Mutating a nanobody against a winged helix-turn-helix protein

The target was a winged helix-turn-helix domain-containing protein, possibly a single domain of it. The nanobody's site spanned parts of its helices, a stretch of strand and the neighboring loops.

Target sequence: MSTLKTKKTLSQCDQILQHLQSGKTINPRQAWNLFGCYRLGARIHDLRKQNFPIVTKIIYKNGGNFAEYSLRIG

Starting nanobody: QLQLVESGGGLVQAGGSMRLSCAASGSIINYIYGWHRQAPGKQRELVAAIGLGSTDYDDSVKGRFTISRDNTKNTVYLQMNSLKVEDTAVYYCARLPDGFGNDPDYWGQGTQVTVSS

A model of the two together, with the target as the first chain:
Amino acid sequence: MSTLKTKKTLSQCDQILQHLQSGKTINPRQAWNLFGCYRLGARIHDLRKQNFPIVTKIIYKNGGNFAEYSLRIG
Amino acid sequence: QLQLVESGGGLVQAGGSMRLSCAASGSIINYIYGWHRQAPGKQRELVAAIGLGSTDYDDSVKGRFTISRDNTKNTVYLQMNSLKVEDTAVYYCARLPDGFGNDPDYWGQGTQVTVSS
Repeated sequence: MSTLKTKKTLSQCDQILQHLQSGKTINPRQAWNLFGCYRLGARIHDLRKQNFPIVTKIIYKNGGNFAEYSLRIG
Repeated sequence: QLQLVESGGGLVQAGGSMRLSCAASGSIINYIYGWHRQAPGKQRELVAAIGLGSTDYDDSVKGRFTISRDNTKNTVYLQMNSLKVEDTAVYYCARLPDGFGNDPDYWGQGTQVTVSS
């Protein structure tokens, strides 16, 4: 058995989850800029299937809207 | 108005490789571009996106497809390796919205890729 340490490369889901677990929210622009994730909705769907309690808040700004995601505390 | 012209499609044997090009009529550097594909009877789906410093891929093509760009030629590329019959589709270049999930505002005409066994 090798004794070498193995570095684990985090998936987009893991990176987004760690971000949310730190108490931060995430929107689509942040997902792209921070993690190279263009399909944030798909990753949120994946996390919900893993039973993480992710809350969606719709933000209305400049005549449009976008989703902001967070973990429910409690 | 921005024009996008795809080229490089055709017939290729399974396991083969093909490179698609998307020539833009203006600067691409400050925009996000994507390759979409549409197989017969299916919805058009995003397979890869590229912006300044970032790329993203659909899970079905990760490790096989590489999106890249040449800012001096205003051209976006899709290198497709280890091609499978299920990759058969019309491939479209598009300019993608900046982070908020709206539909692309410019589309190319598409190029047919056919993968034979």

Numbering runs sequentially along each chain and follows no antibody scheme. All structures and binding effects here were computed, and would need experiments to confirm them.

In the starting model, the target's Tyr38 was surrounded by the binder's Ile32, Leu46, Ala49 and Leu96, while the target's Trp32 lay against the binder's Ile32 and Ser54. The target's Arg29 and Arg39 formed salt bridges with the binder's Asp98 and Asp58, respectively. Each variant was made from, and compared with, the current lead, initially this starting design.

The first variant, Asp56→Gln in CDR2, had lower predicted affinity. The aspartate had hydrogen bonded to the target's Gln12 and Tyr38 backbone while resting on Gly36 and Cys37. With glutamine, the complex could not be modelled reliably, suggesting that a longer, neutral side chain fitted this polar niche poorly.

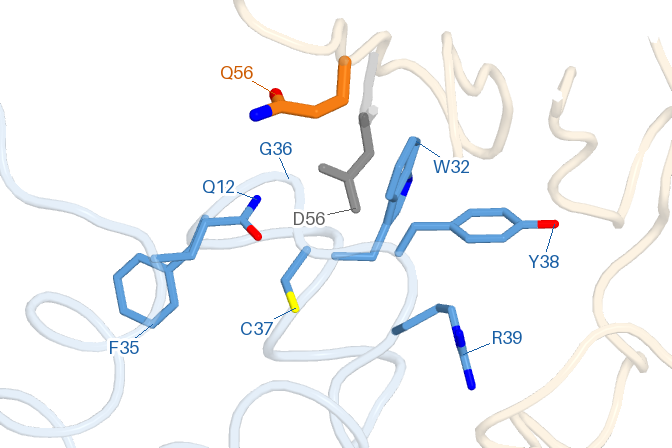
Asp56→Gln near the target's Gln12 and Tyr38, with the old side chain gray, the new one orange and target residues blue. In every panel, a dashed line is a polar contact in that particular model; only those that persist from model to model count as bonds in the text.

Gly99→Thr in CDR3 left computed binding about the same. Glycine had only grazed the target's Pro28 and Arg29, and threonine found no lasting partner. The binder's Asp58 lost its salt bridge and its Phe100 lost contact with the target's Phe66, apparently at little cost. The mutation was not kept.

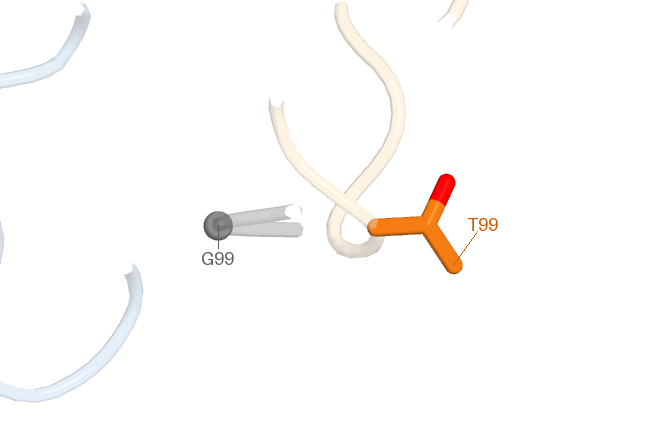
Gly99→Thr, with the old binder laid onto the new pose and no target residue near enough to draw.

Combining Asp56→Gly, Leu96→Asp and Gly99→Thr was expected to hurt binding, and left the binder's placement uncertain. Glycine removed the side chain that had reached the target's Gln12, while aspartate put a charge where a CDR3 leucine had covered the target's Tyr38. Either could have been costly.

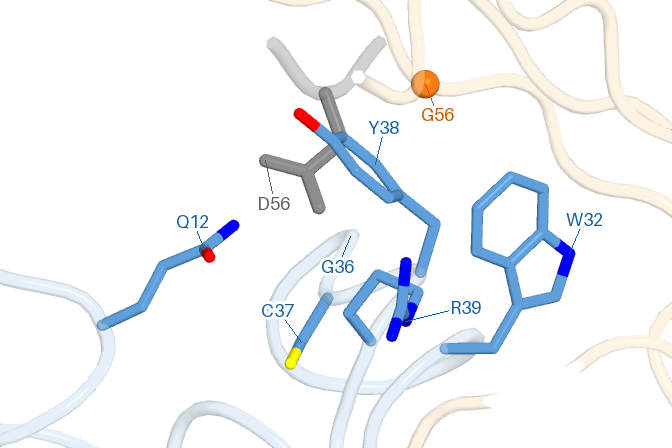
Asp56→Gly beside the target's Gln12, Gly36, Cys37 and Tyr38.

With Gly99→Thr and Phe100→Ala together, predicted affinity was essentially unchanged, and the current lead stayed. The CDR3 phenylalanine had rested against the target's Asn27, Arg29 and Phe66. Alanine met Tyr38 instead, and threonine brushed Arg29 and Tyr38. The loop seemed able to rearrange and manage without the large ring.

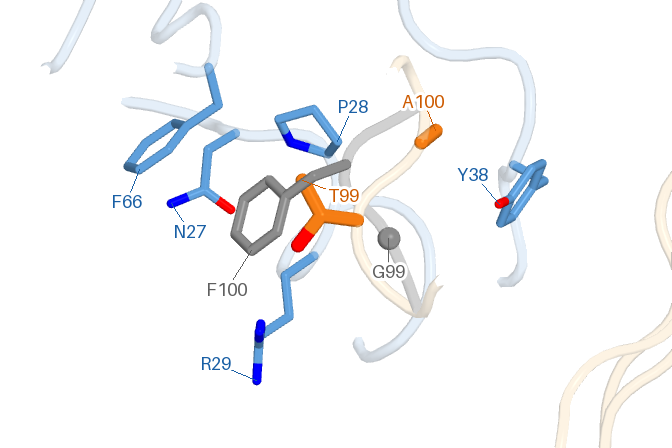
Phe100→Ala and Gly99→Thr with the target's Asn27, Arg29, Tyr38 and Phe66.

With Pro97→Asp in CDR3, computed binding went down. The proline's backbone had hydrogen bonded to the target's Tyr38, and the variant had no dependable pose. Proline restricts backbone geometry, so losing that restraint, or adding a charge beside the binder's Asp98, may have unsettled the loop in this design.

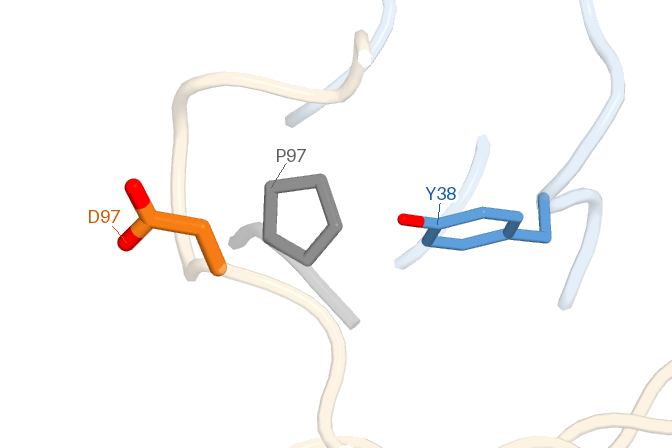
Pro97→Asp near the target's Tyr38, laid onto the earlier pose.

The next variant carried Ile50→Asn, Ser54→Glu and Leu96→Phe, and its predicted affinity decreased. In CDR2, Ser54 had leaned on the target's Trp32 and Ile50 had just reached it, while Leu96 in CDR3 had met Tyr38. No convincing complex emerged. New charge or bulk around these aromatic residues may have interfered, but the mutations could not be judged separately.

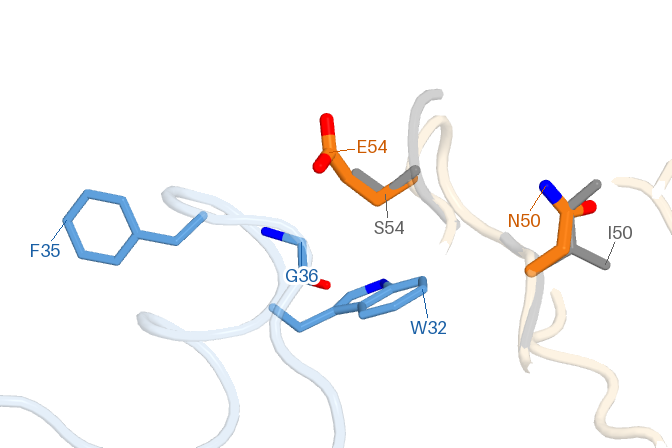
Ser54→Glu and Ile50→Asn on the earlier pose, near the target's Trp32, Phe35 and Gly36.

Ile32→His, Asp56→Thr and Gly99→Thr gave much lower predicted affinity. Ile32 in CDR1 had touched both Trp32 and Tyr38 of the target, a job that the more polar histidine might do poorly. Threonine also lacked the carboxylate of Asp56. The model was too uncertain to show what replaced those contacts.

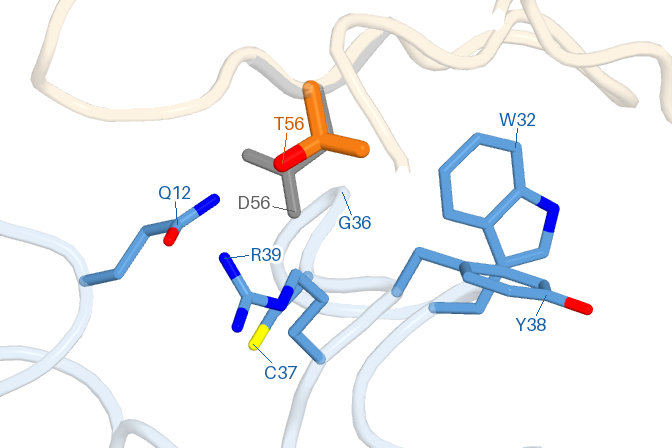
Asp56→Thr on the earlier pose, beside the target's Gln12, Trp32 and Tyr38.

Pairing Ile32→Trp with Asp56→Thr sent computed binding sharply down, with no reliable binding geometry. Tryptophan may have been too large for the isoleucine's place against the target's Trp32 and Tyr38. However, this variant and the previous one shared Asp56→Thr, so neither established how much the binder's position 32 mattered alone.

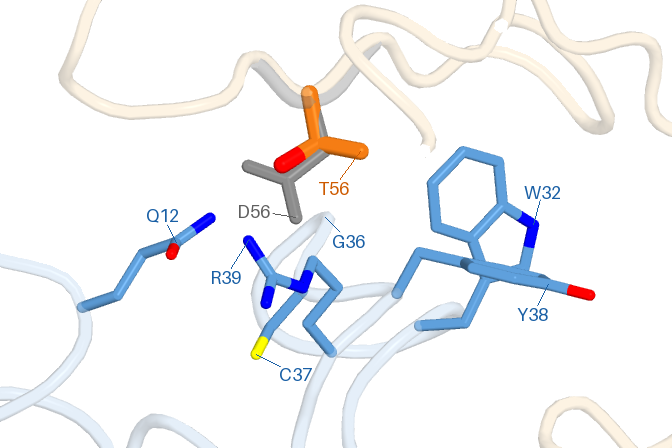
Asp56→Thr near the target's Gln12 and Gly36 to Arg39, overlaid on the earlier pose.

On its own, Leu96→Trp lowered predicted affinity. Leucine had offered a compact nonpolar surface to the target's Tyr38, and with tryptophan the binder could not be placed with confidence. The likely difficulty was fitting a broad, rigid ring beside a tyrosine that was already surrounded.

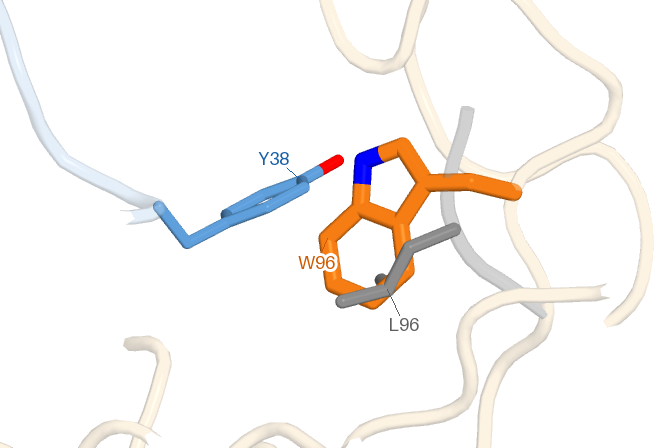
Leu96→Trp beside the target's Tyr38, laid onto the earlier pose.

Asp56→Glu with Phe100→Pro was expected to hurt binding badly, and produced no trustworthy pose. Glutamate kept the charge, but its extra length may have spoiled the hydrogen bonds to the target's Gln12 and Tyr38. Proline could equally have distorted CDR3 where it had met Arg29 and Phe66.

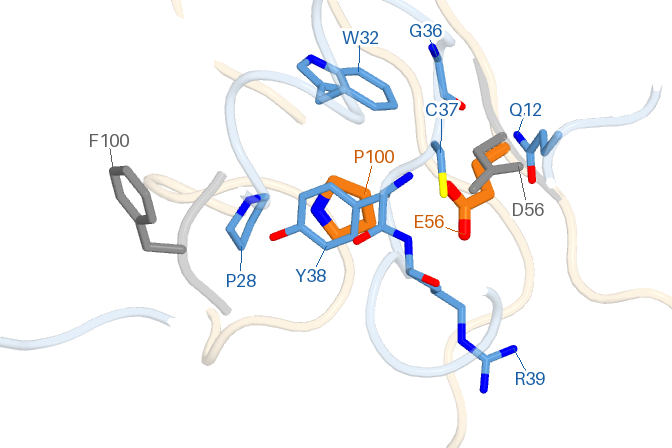
Asp56→Glu and Phe100→Pro on the earlier pose, with the target's Gln12, Pro28 and Tyr38.

After Pro97→Ser, predicted affinity decreased. The model no longer settled on an interface, so the fate of the backbone hydrogen bond to the target's Tyr38 was unclear. Since serine is neutral, added charge could not be the cause here, and the loop in this design may have relied on proline's stiffness.

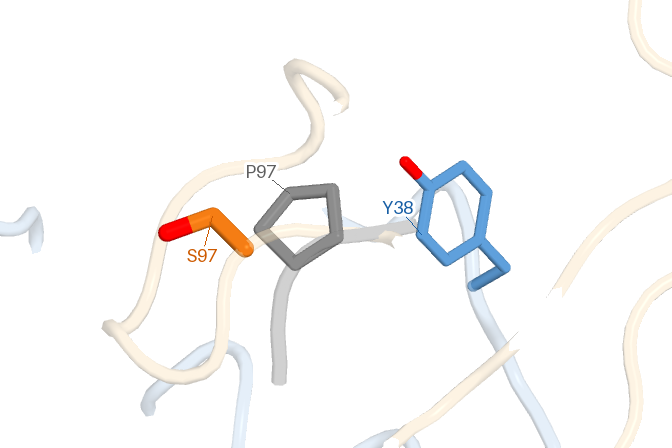
Pro97→Ser beside the target's Tyr38.

When Asp56→Thr, Leu96→Gly and Phe100→Ala were combined, computed binding went down. The binder gave up the carboxylate that had faced the target's Gln12, the leucine against Tyr38 and the ring against Arg29 and Phe66. Its placement became uncertain, perhaps because too much contact surface had been stripped away at once.

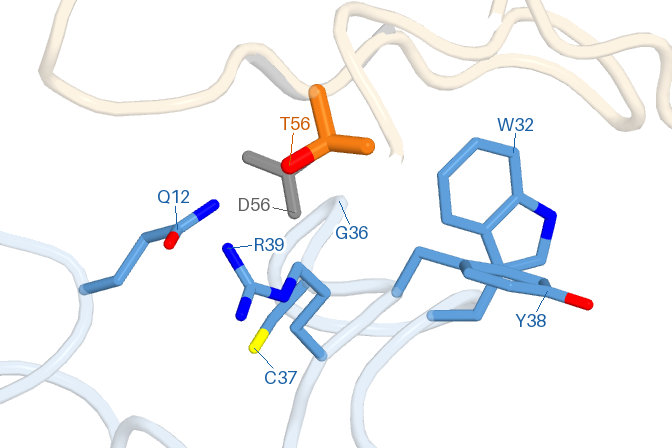
Asp56→Thr laid onto the earlier pose, with the target's Gln12, Gly36, Cys37 and Tyr38.

A variant with Ala49→Val, Thr55→Phe and Pro97→Lys had lower predicted affinity. In CDR2, Ala49 had sat against the target's Tyr38, and Thr55 had skimmed Trp32 and Gly36. Larger side chains could have crowded that surface, though without a credible pose this could not be distinguished from the effect of replacing the proline.

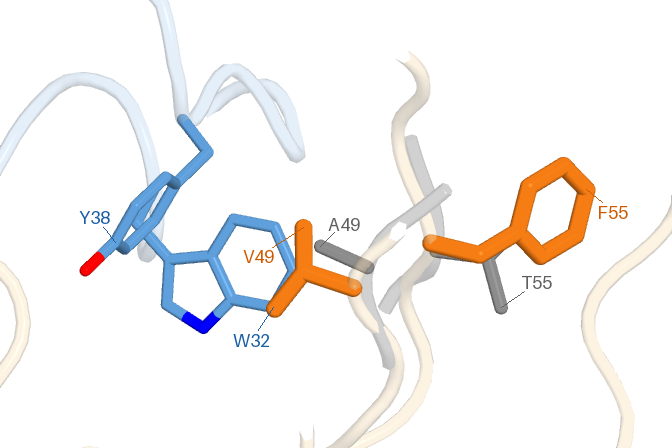
Ala49→Val and Thr55→Phe with the target's Trp32 and Tyr38.

With Ser54→Asn and Phe100→Leu, computed binding went up. Serine had simply rested on the target's Trp32, whereas asparagine also hydrogen bonded to that residue's backbone and reached Gly36. Leucine retained the contacts with the target's Arg29 and Phe66 but gave up Asn27. The amide's added reach and the leucine's smaller size could both have contributed, as neither mutation was tested alone. Both were carried forward in the current lead.

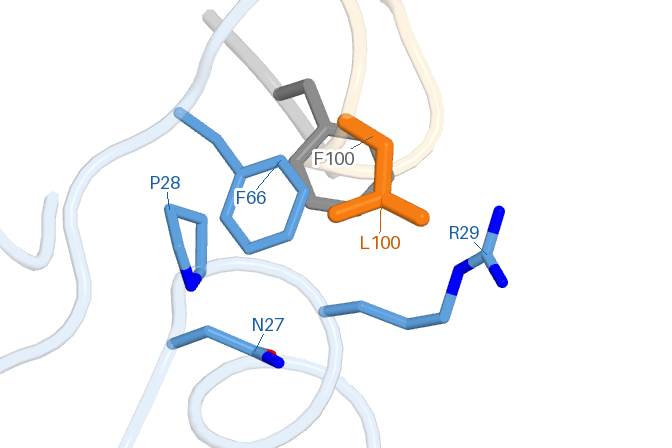
Phe100→Leu with the target's Asn27, Pro28, Arg29 and Phe66.

Pro97→Ser was then tried on this background, and predicted affinity increased. The backbone hydrogen bond at position 97 switched from the target's Tyr38 to its Arg29, and the binder's Leu100 gained a backbone-to-backbone hydrogen bond with the same arginine. In CDR2, the Gly51 backbone now hydrogen bonded to the target's Trp32 and Asp56 leaned against it, although the binder's Ile32 lost contact with Tyr38. The same mutation had lowered predicted affinity in the starting design, so Asn54, Leu100 or both probably allowed the freer loop to adopt a useful shape. This variant became the current lead.

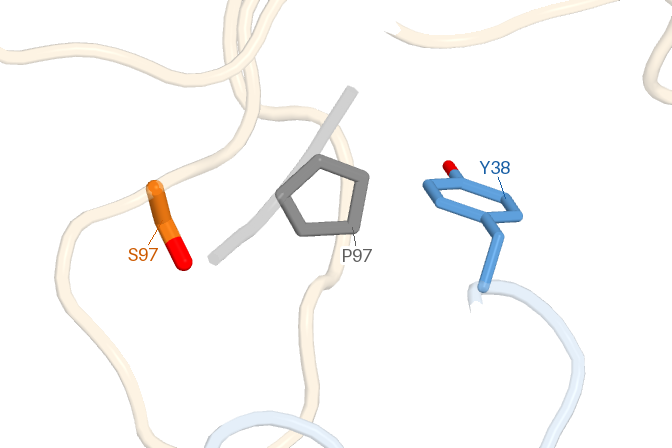
Pro97→Ser shown with the target's Tyr38.

Leu100→Tyr gave much lower predicted affinity. Tyrosine still lay against the target's Arg29 and Phe66 and hydrogen bonded to Arg29, and the binder's Asp98 gained a salt bridge to that arginine. But the backbone hydrogen bonds from the binder's Gly51 and Ser97 disappeared, as did the backbone-to-backbone bond at position 100 and the contact between Asp56 and the target's Trp32. Accommodating the larger ring apparently undid the arrangement that had come with Ser97.

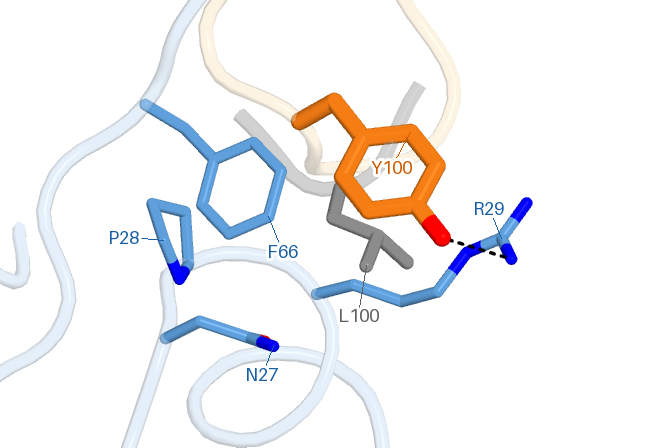
Leu100→Tyr near the target's Asn27, Pro28, Arg29 and Phe66.

Tyr33→Val, together with the reversions Asn54→Ser and Leu100→Phe, was expected to hurt binding severely, and no reliable complex was found. The reversions removed the amide that had bonded to the target's Trp32 and restored the ring beside Arg29 and Phe66, recreating the setting in which Ser97 had fared poorly. Tyr33 in CDR1 had made no consistent contact with the target, but may have supported the binder's own structure.

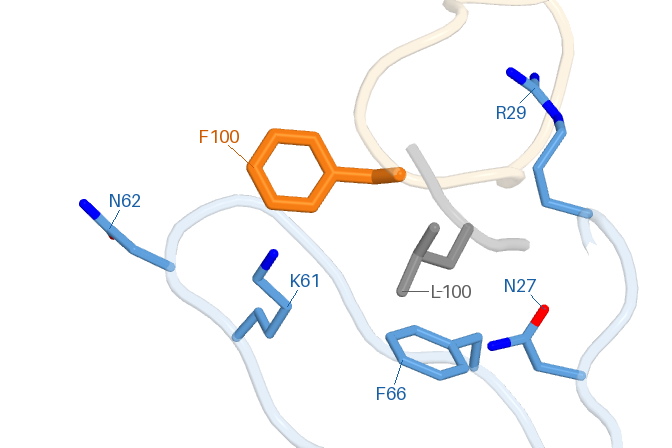
Leu100→Phe on the earlier pose, with the target's Asn27, Arg29, Asn62 and Phe66.

Ser97→Asp with Pro104→Tyr drove computed binding far down. In CDR3, the Ser97 backbone had bonded to the target's Arg29, while Pro104 had only brushed Tyr38. The variant's pose was unresolved. Aspartate at position 97 had now accompanied a loss on two backgrounds, possibly through repulsion from the binder's Asp98, though the new tyrosine could also have been responsible here.

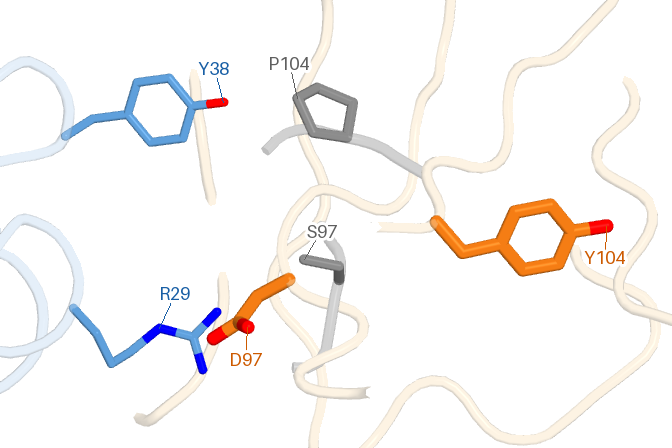
Ser97→Asp and Pro104→Tyr on the earlier pose, near the target's Arg29 and Tyr38.

With Gly101→Thr, Asn102→Lys and Pro104→Lys, all in CDR3, predicted affinity was much higher. Glycine had grazed the target's Pro28 and Phe66, and threonine just reached Arg29. Asn102 had hydrogen bonded to the target's Arg29 and the backbone of Pro28, whereas lysine lay against Gly63 instead. Lys104 had no lasting partner. The binder's Asp98 now rested on Arg29 and formed a salt bridge with it, and the Ser97 backbone bond returned from Arg29 to Tyr38, while the binder's Ala49 and Asp56 stopped packing against that tyrosine. Replacing Asn102 may have freed the arginine for Asp98, but the contacts did not fully explain so large a gain, and no mutation was isolated. All three were kept.

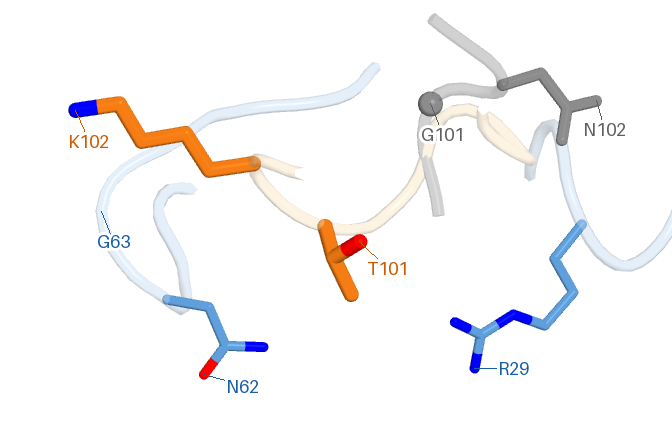
Asn102→Lys and Gly101→Thr near the target's Arg29, Asn62 and Gly63, with the old binder laid onto the new pose.

That variant was the best overall, with a confidently modelled interface and far higher predicted affinity than the start. It carried Ser54→Asn, Pro97→Ser, Phe100→Leu, Gly101→Thr, Asn102→Lys and Pro104→Lys.

Final nanobody: QLQLVESGGGLVQAGGSMRLSCAASGSIINYIYGWHRQAPGKQRELVAAIGLGNTDYDDSVKGRFTISRDNTKNTVYLQMNSLKVEDTAVYYCARLSDGLTKDKDYWGQGTQVTVSS

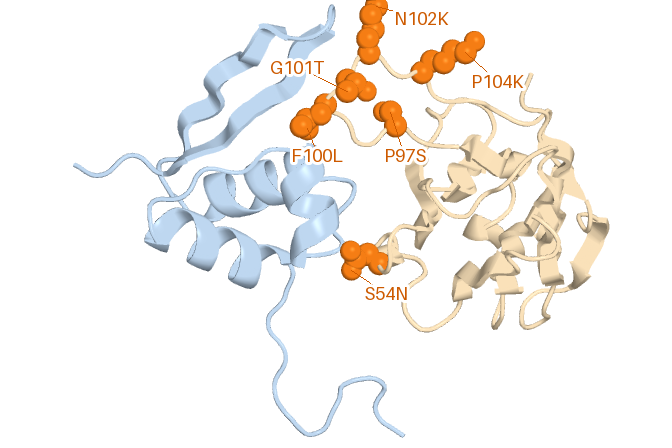
The whole final complex, with the target pale blue, the binder pale orange and side chains that differ from the start as orange spheres.

For this target, the predictions favored compact nonpolar side chains around its two central aromatic residues: the binder's Ile32 and Ala49 against Trp32, and its Leu46 and Leu96 against Tyr38. Beside them, they favored short polar side chains able to reach the target's backbone, namely Asn54 and Asp56, the latter also bonding to the target's Gln12. In CDR3, the preferred combination placed Asp98 against the target's Arg29 and Leu100 across Asn27, Pro28, Arg29 and Phe66, with Thr101, Lys102 and Lys104 supported only as a group. Serine at position 97 was favored only once Asn54 and Leu100 were present.

The predictions argued against replacing the binder's Asp56 or Leu96, since every variant that did so lost computed binding, although most carried other mutations too. They also disfavored aspartate at position 97 and, with Ser97 in place, tyrosine at position 100, where new bonds to the target's Arg29 did not appear to make up for the backbone hydrogen bonds lost.